User: What surface does this minibinder cover on its target, the bacterial ribosomal protein S18 acetylase RimI?

Target sequence: MPNEILIRLAEMRDALAITEFNRAMALETEQKKLIPEVISKGVNKLLNNPDLGFYVVAERDNEVIGSLMVTAEWSDWRNGLFWWIQSVYIKPDERRKGIYTKLYHFIRESANNNPSICGFRLYVEKTNILARNTYEALGMMETNYRIYEELKSDTRFYMDAI

Starting binder: DDVDEALERRIAELMSQLSPEQRERAEERLRRLAEVMRRMARAAARRDGGVSSAERRARRRRRYRQFLAMAIAIIKQVARQ

A model of the two together, with the target as the first chain:
């Protein structure tokens, strides 16, 4: 069984790896250096609060090599919960090996056996063609909506990277 | 309850289709999943001051269903190995 990819619910022992993955992702994709205390506390809080969501990890040879976060959004129109897939990160040397697909299949199988879940959502940078192609191949469709955001003035989560 | 019983029956059916080696691996992973989820539930309960007993029961039921659903995903993963 060496080199097999294990997909599993994250545990407290994964907190440091997930924290580092999120710091790497923010730097790589948004040029933001996350404040270590803020992201560390955010990861630990979610790991201890099932009402907030959960992480799923991919593991090879006892090393966590990828992770994603799932959070729930109520849809009154569908009388059900959307699972939002967020904070997706796979170590660079493990990319393009189908690991995201394995993570997604685990989530989809879990949701298909839970009648409260009506579907999945995510957002992706419009220039990330590889990720968009992957999501479409898995059966997701781009919506007609745009995402707008206003951050409260006292919310601080990153430092300048440059 | 009827959904939970259906999921429990599906789990038993899927487990019966595994080889003895696969079944042992699946059982280990399910025990670990259960342990992880019990730990999360205990942490959540320490924060649940002021929550009604009806709401506590509803939360426990939702967590059990999530466990059953994830258990199915785990068993299918093991079957493909």
């Amino acid at each position: 069984m060496p080199n097999e990819i294990l997909i599993r619910l994250a545990e407290m022992r994964d907190a440091l790896a997930i924290t580092e993955f999120n710091r790497a992702m923010a730097l790589e994709t948004e040029q933001k250096k996350l404040i270590p205390e803020v992201i560390s506390k955010g990861v630990n809080k979610l790991l201890n609060n099932p009402d907030l969501g959960f992480y799923v990890v991919a593991e090879r040879d006892n090393e966590v090599i990828g992770s994603l976060m799932v959070t729930a959004e109520w849809s009154d129109w569908r009388n059900g919960l959307f699972w939002w897939i967020q904070s997706v990160y796979i170590k660079p040397d493990e990319r393009r090996k189908g690991i995201y697909t394995k993570l997604y299949h685990f989530i989809r199988e879990s949701a298909n056996n839970n009648p409260s879940i009506c579907g999945f959502r995510l957002y992706v940078e419009k220039t990330n063609i590889l990720a968009r192609n992957t999501y479409e191949a898995l059966g997701m469709m781009e919506t007609n909506y745009r995402i707008y955001e206003e951050l409260k003035s006292d919310t601080r989560f990153y430092m300048d990277a440059i | 309850d009827d959904v939970d019983e259906a999921l429990e029956r599906r789990i038993a059916e899927l487990m019966s289709q595994l080889s003895p080696e696969q079944r042992e691996r699946a059982e280990e992973r399910l025990r670990r999943l259960a342990e992880v989820m019990r730990r999360m539930a205990r942490a959540a309960a320490r924060r649940d001051g002021g929550v009604s007993s009806a709401e506590r029961r509803a939360r426990r039921r939702r967590r059990y269903r999530q466990f059953l659903a994830m258990a199915i995903a785990i068993i299918k993963q093991v079957a493909r190995q």

Model: It covers RimI's N-terminal strand around Leu9, the stretch from Asn48 to Phe54, and the helix carrying Phe106, Glu109 and Asn113, mainly with its own second and third helices. All structures and outcomes here are computed predictions, with no binding measurements behind them.

User: What does Arg32His/Met37Phe/Met40Phe/Lys76Glu do? Binder Arg32 and Lys76 form salt bridges with target Glu11 and Glu109, while Met37 grazes target Leu9 and Met40 rests on Pro50.

Model: It is expected to reduce affinity, so the starting design stays. The phenylalanines pack on Leu9 and Pro50, but both salt bridges go, and Glu76 faces the like-charged Glu109. Those charge changes may be the cost, despite new salt bridges elsewhere.

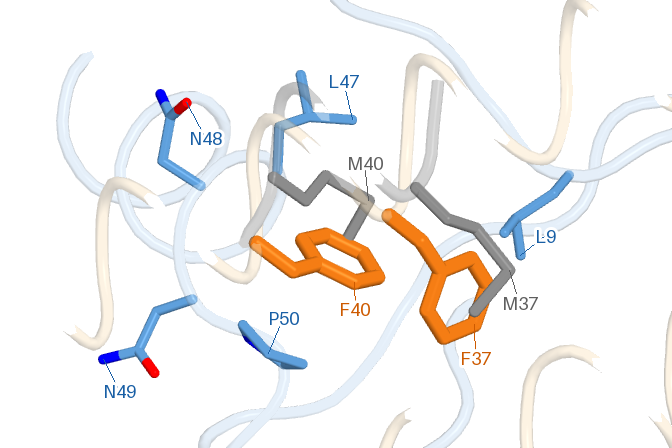
Met40Phe and Met37Phe near target Leu9 and Pro50, with old side chains gray, new ones orange and target residues blue. The close-ups each come from a single predicted structure, whose polar contacts are dashed; the description keeps to bonds found in a majority of the models.

User: And Leu7Glu? Leu7, on the binder's first helix, lies against target Asn113.

Model: Reduced affinity is expected, and the change is dropped. Glu7 still reaches Asn113, but binder Val3 leaves target Pro115. A charge here may unsettle how this helix sits.

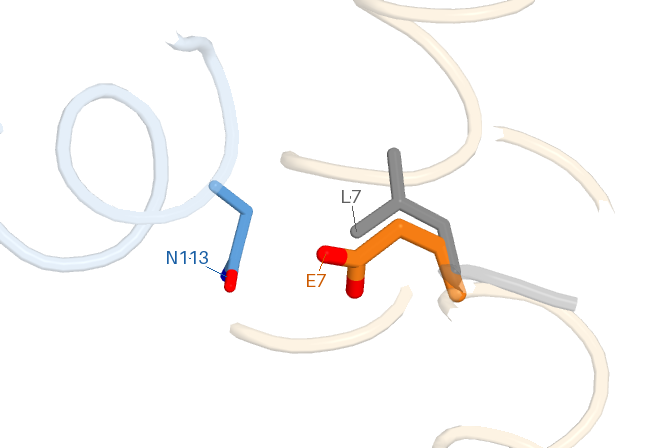
Leu7Glu beside target Asn113.

User: What about Ile74Thr, where the third helix packs on target Phe106?

Model: This is expected to enhance affinity and becomes the best design so far. Thr74 only brushes Phe106, while binder Met37 now packs on target Leu9. A smaller side chain may let the helices settle differently, though the contacts give no clear explanation.

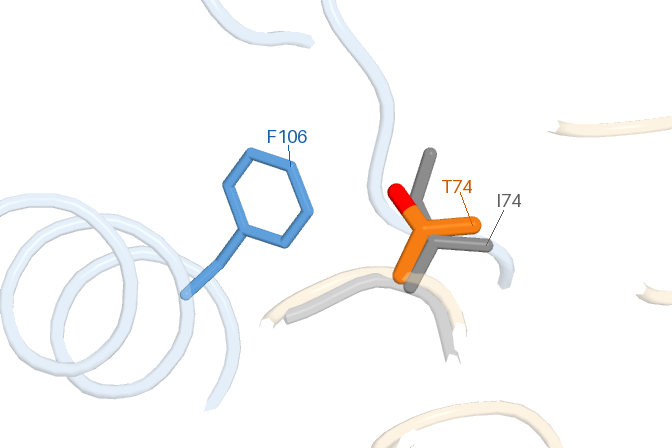
Ile74Thr beside target Phe106.

User: How does Leu7Phe/Arg29Phe/Ile72Arg/Gln81Glu fare? Binder Leu7 and Ile72 touch target Asn113, Gln81 touches Glu4, and Arg29 lies on target Leu6 and hydrogen-bonds to the Ile7 backbone.

Model: It is expected to reduce affinity sharply and is discarded. The prediction finds no reliable placement for the binder, so new contacts cannot be read. Losing Arg29's hydrogen bond or bringing an acid near Glu4 could contribute.

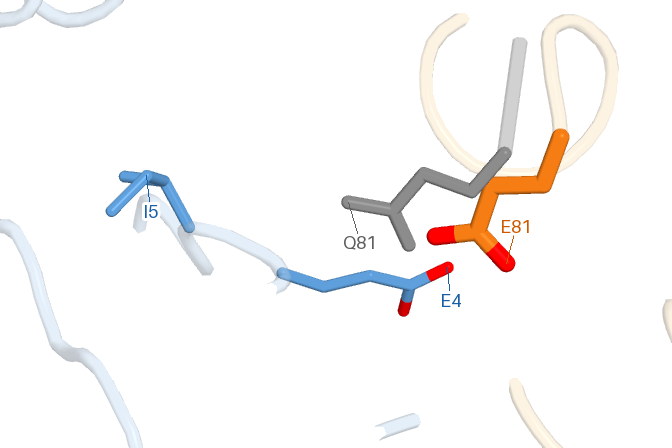
Gln81Glu near target Glu4 and Ile5, with the variant laid onto the earlier design's pose.

User: What happens with Met40Arg/Met70Phe? Binder Met40 sits on target Pro50, and Met70 on Leu9 and Phe54.

Model: The pair is expected to enhance affinity, making this the best design so far. Arg40 keeps Pro50 and hydrogen-bonds to the target backbone at Leu46, Leu47 and Gly53. Phe70 extends its packing to Phe106 and Ser110, and binder Arg10 gains target Glu109 and Asn113. Arginine suits exposed backbone carbonyls and a ring suits a hydrophobic patch, so either change could be responsible.

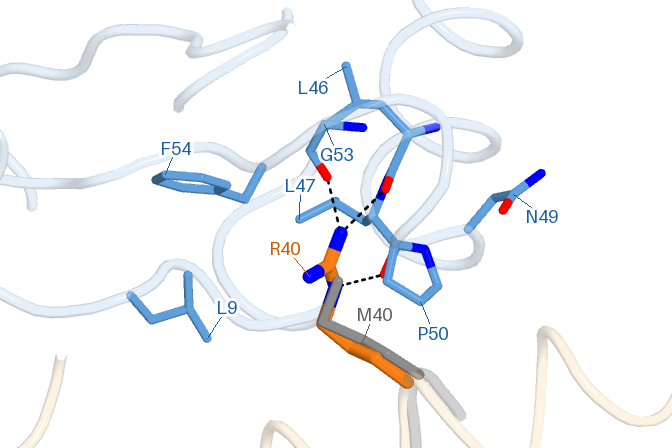
Met40Arg among target Leu46, Leu47, Pro50 and Gly53.

User: And Ser52Pro/Gln66Leu? Binder Ser52 is in a loop with no stable target contact, and Gln66 skims target Phe54, Trp83 and Asn114.

Model: Affinity is expected to stay about the same, so neither is kept. Pro52 remains off the target, and Leu66 packs on Trp83, apparently to little benefit.

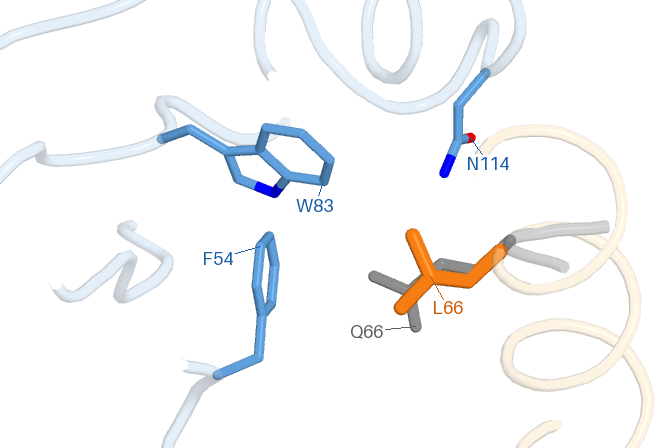
Gln66Leu near target Phe54, Trp83 and Asn114.

User: What of Met37Ala/Ser53Pro/Arg59Gly/Phe70Met? Binder Met37 packs on target Leu9, Ser53 has no lasting contact, Arg59 grazes Asp51, and Phe70 covers the patch around Phe54.

Model: These changes are expected to reduce affinity and are set aside. Ala37, Pro53 and Gly59 make no stable contact, Met70 gives up Phe106 and Ser110, and binder Arg10 loses its partners. Thinner packing is a plausible cause, and glycine may also loosen the third helix.

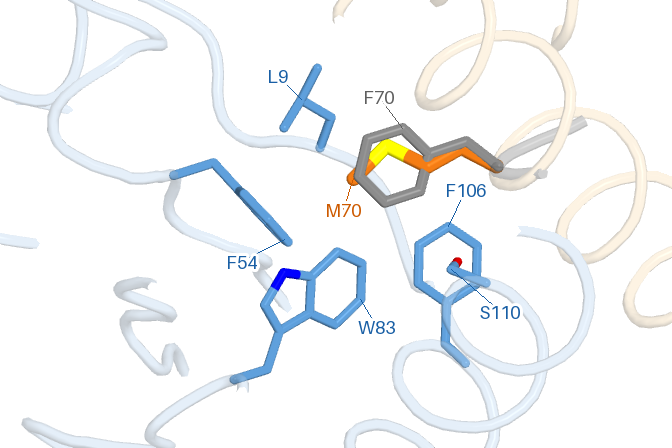
Phe70Met among target Leu9, Phe54, Phe106 and Ser110.

User: How about Arg40Ala/Ala43Met/Arg59Gln/Phe70Val? Binder Arg40 bonds to the target backbone, Ala43 touches Asn48, Arg59 brushes Asp51, and Phe70 spans Leu9 to Phe106.

Model: A large reduction in affinity is expected, so nothing carries forward. Met43 still meets Asn48 and Gln59 is off the target, while Ala40 keeps only Pro50 and Val70 only Phe106. Shrinking those two side chains probably strips away too much bonding and packing.

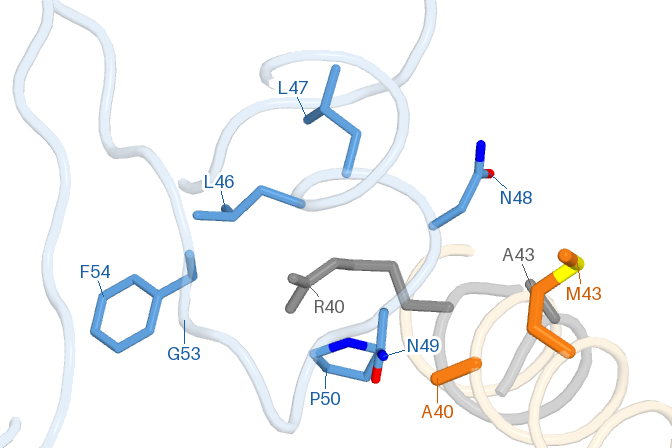
Arg40Ala and Ala43Met beside the target stretch from Leu46 to Phe54.

User: And Asp2Pro, at the binder's N-terminus, which has no settled contact with the target?

Model: It is expected to leave affinity essentially unchanged and is not adopted. Pro2 also stays clear. Binder Arg10 loses its bonds to target Glu109 and Asn113, which suggests they contribute little.

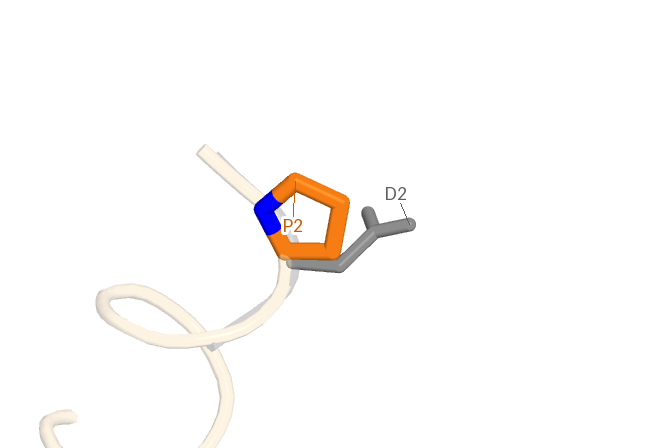
Asp2Pro, with no target residue close enough to draw.

User: What does Arg10Lys/Ala43Leu/Arg65Ile/Lys76Val do? Binder Arg10 and Lys76 form salt bridges with target Glu109, and Arg10 also bonds to Asn113. Ala43 touches target Asn48, and Arg65 skims Asn114 and Pro115.

Model: Enhanced affinity is expected, and this is now the best design so far. Lys10 keeps the Asn113 hydrogen bond, Leu43 covers Asn48 and Pro50, Ile65 remains peripheral, and Val76 packs on Glu109. Binder Arg39 gains target Met12 and the Leu47 backbone. Both salt bridges to Glu109 go, as do some backbone bonds from binder Arg29 and Arg40, so the added packing may outweigh them, though no single change can take the credit.

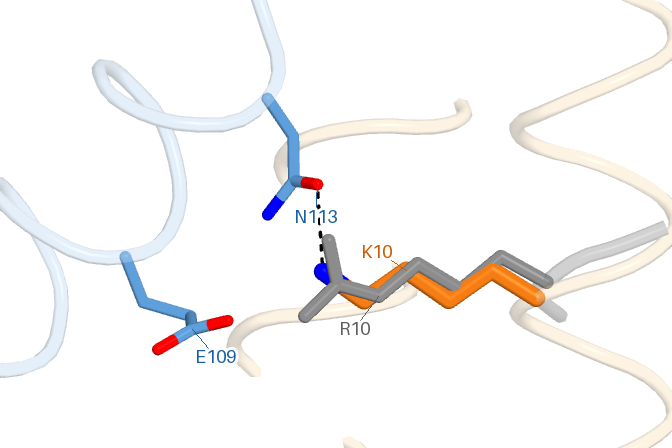
Arg10Lys near target Glu109 and Asn113.

User: And Arg25Ile/Phe70Trp? Binder Arg25 grazes target Glu4, and Phe70 now lies among Leu9, Phe54, Trp83, Phe106 and Ser110.

Model: No real shift in affinity is expected, so Arg25 and Phe70 stay. Ile25 is off the target, and Trp70 adds target Ile107 while binder Leu33 loses Leu9. The patch seems to accept a larger ring without rewarding it.

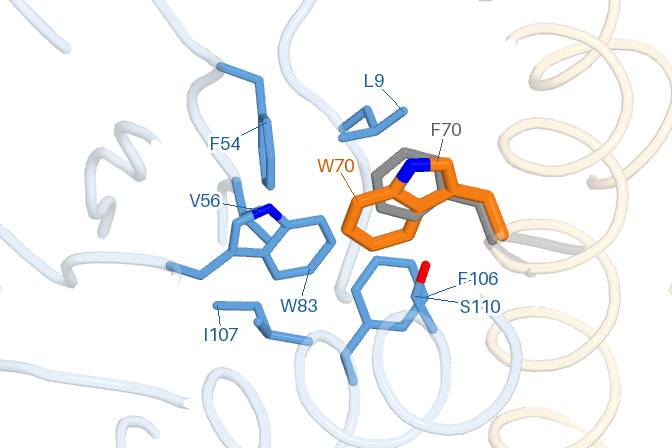
Phe70Trp among target Leu9, Phe54, Trp83, Phe106 and Ile107.

User: What about Glu21Ile/Ala69Leu? Binder Glu21 brushes target Met1, and Ala69 sits against Ser110 and Asn113.

Model: That is expected to reduce affinity greatly and is rejected. Ile21 makes no stable contact. Leu69 reaches target Asn114 as well, but binder Val3, Leu7 and Lys10 lose their hold on Pro115 and Asn113. The extra bulk may push the first helix away.

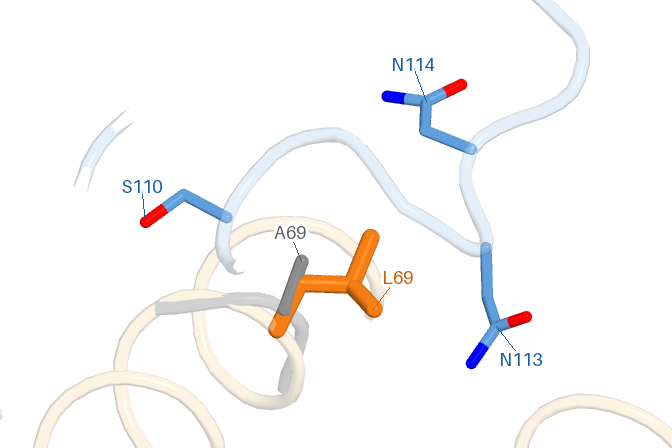
Ala69Leu against target Ser110, Asn113 and Asn114.

User: How does Arg29Lys/Arg40Leu/Ala44Val/Ala73Gly compare? Binder Arg29 lies on target Leu6, Arg40 holds Pro50 and the Gly53 backbone, Ala44 skims Pro50, and Ala73 meets Phe106, Glu109 and Ser110.

Model: The expected result is much reduced affinity, leaving the best design so far in place. Lys29 keeps Leu6, and Leu40 and Val44 pack on Pro50. However, leucine cannot replace the arginine's hydrogen bond, and Gly73 hardly reaches the target helix. Both losses may matter.

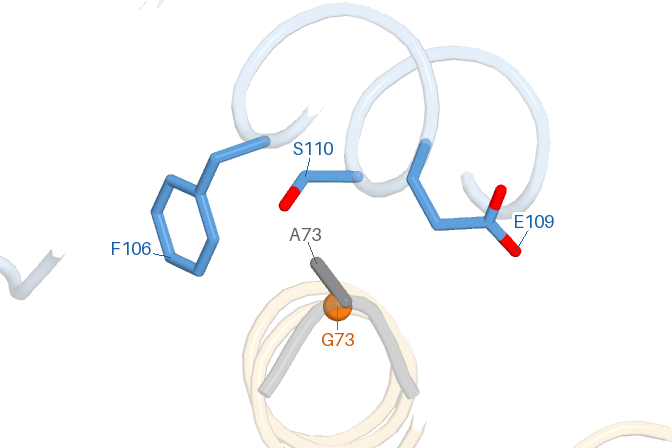
Ala73Gly facing target Phe106, Glu109 and Ser110.

User: And Met37Phe alone? Binder Met37 now only grazes target Leu9.

Model: Affinity is expected to hold roughly steady, so Met37 stays. Phe37 packs on Leu9, but binder Arg40 loses its bond to target Gly53, perhaps an even trade.

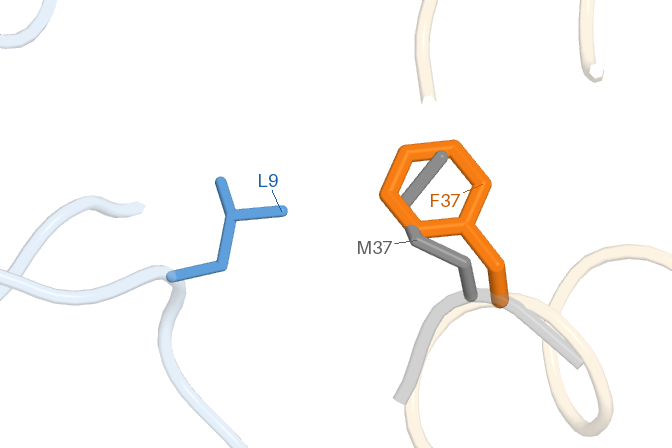
Met37Phe beside target Leu9.

User: What happens with Leu33Met/Arg47Ala? Binder Leu33 packs on target Leu9, and Arg47 has a hydrogen bond to Asn49 and a salt bridge to Asp51.

Model: They are expected to reduce affinity severely and are dropped. No dependable binding arrangement emerges. Alanine cannot make Arg47's polar contacts, a plausible cause, but Met33 may share the blame.

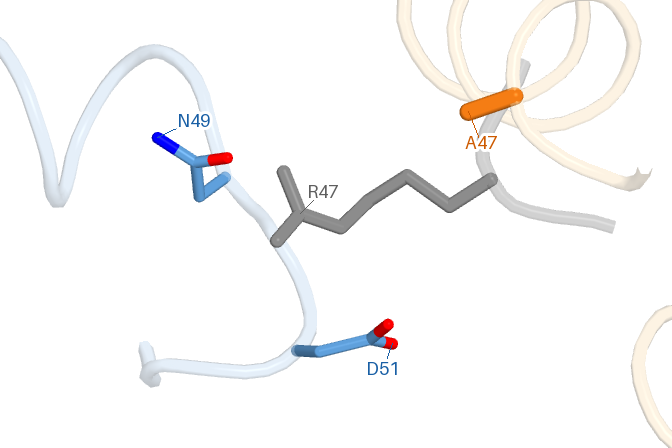
Arg47Ala near target Asn49 and Asp51, with the variant laid onto the earlier design's pose.

User: And Leu7Ile/Arg39Lys/Leu43Phe/Ala73Phe? Binder Leu7 touches target Asn113, Arg39 engages Met12, Leu47 and Asn48, Leu43 covers Asn48 and Pro50, and Ala73 faces the Phe106 helix.

Model: Here a steep reduction in affinity is expected, so none is retained. Binder Ile7 hardly meets Asn113, Lys39 lets go of the target, and Phe43 trades Pro50 for Asn49. Phe73 reaches target Ile7 and His105 but loses Ser110. The loss of Arg39's bonds and crowding at position 73 are both candidates.

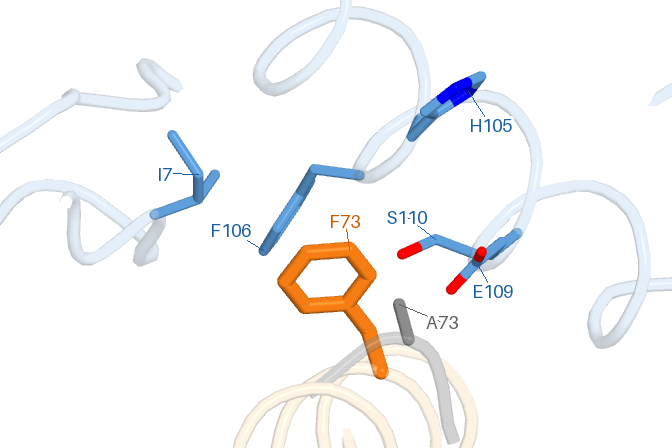
Ala73Phe among target Ile7, His105, Phe106 and Glu109.

User: What about Ala73Gln alone, where the binder meets target Phe106, Glu109 and Ser110?

Model: It is expected to reduce affinity, so Ala73 remains. Gln73 touches the same residues, but binder Ile72 loses Glu109 and Asn113, and Val76 loses Glu109. The longer side chain probably props the two helices apart.

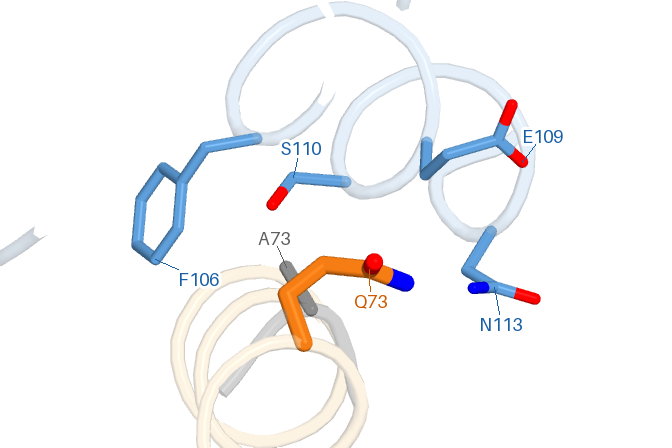
Ala73Gln against target Phe106, Glu109 and Ser110.

User: And Gln81His? The binder's C-terminal glutamine lies on target Glu4 and hydrogen-bonds to the Ile5 backbone.

Model: Little difference in affinity is expected, and Gln81 stays. His81 only brushes Glu4 and lacks the hydrogen bond, so this end seems to contribute little.

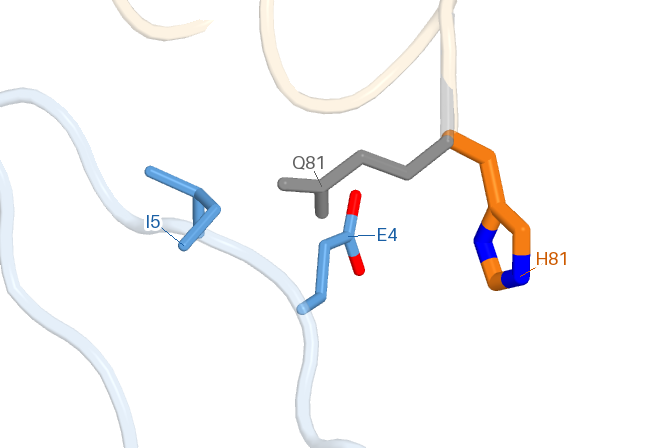
Gln81His near target Glu4 and Ile5.

User: Which design is best overall?

Model: The one carrying Arg10Lys/Met40Arg/Ala43Leu/Arg65Ile/Met70Phe/Ile74Thr/Lys76Val. It has a confidently predicted interface and is expected to enhance affinity greatly over the start.

Its sequence: DDVDEALERKIAELMSQLSPEQRERAEERLRRLAEVMRRRARLAARRDGGVSSAERRARRRRRYIQFLAFAIATIVQVARQ

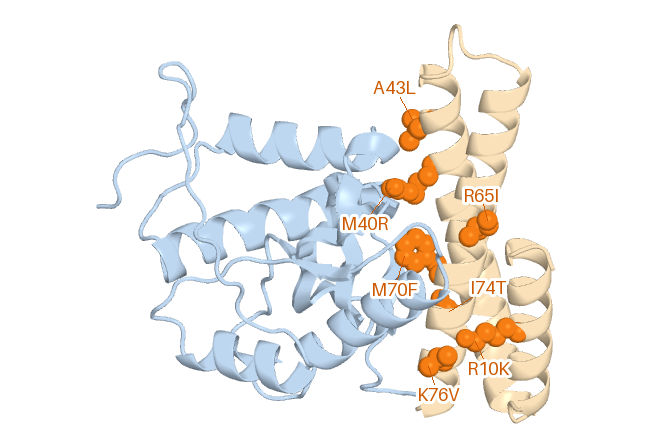
The whole final complex, with the target pale blue, the binder pale orange and side chains that differ from the start as orange spheres.

User: So what does RimI want from a binder?

Model: The predictions favor an aromatic ring at binder position 70, on the patch formed by target Leu9, Phe54, Trp83 and Phe106, with threonine preferred to isoleucine at nearby position 74. Along the target stretch from Leu47 to Gly53, they favor arginines at binder positions 39, 40 and 47 for polar contacts, and leucine at 43 for packing. Against the target's Phe106 helix, they favor alanines at binder positions 69 and 73, flanked by Leu7, Ile72 and Val76. Most of these preferences are inferred from grouped changes.

The predictions argue against bulk at binder positions 69 and 73, glycine at 73, acids at 7 and 76, and trimming Arg40, Arg47 or Phe70. Extra packing at 37 or 66 and changes at the chain ends appear to offer little.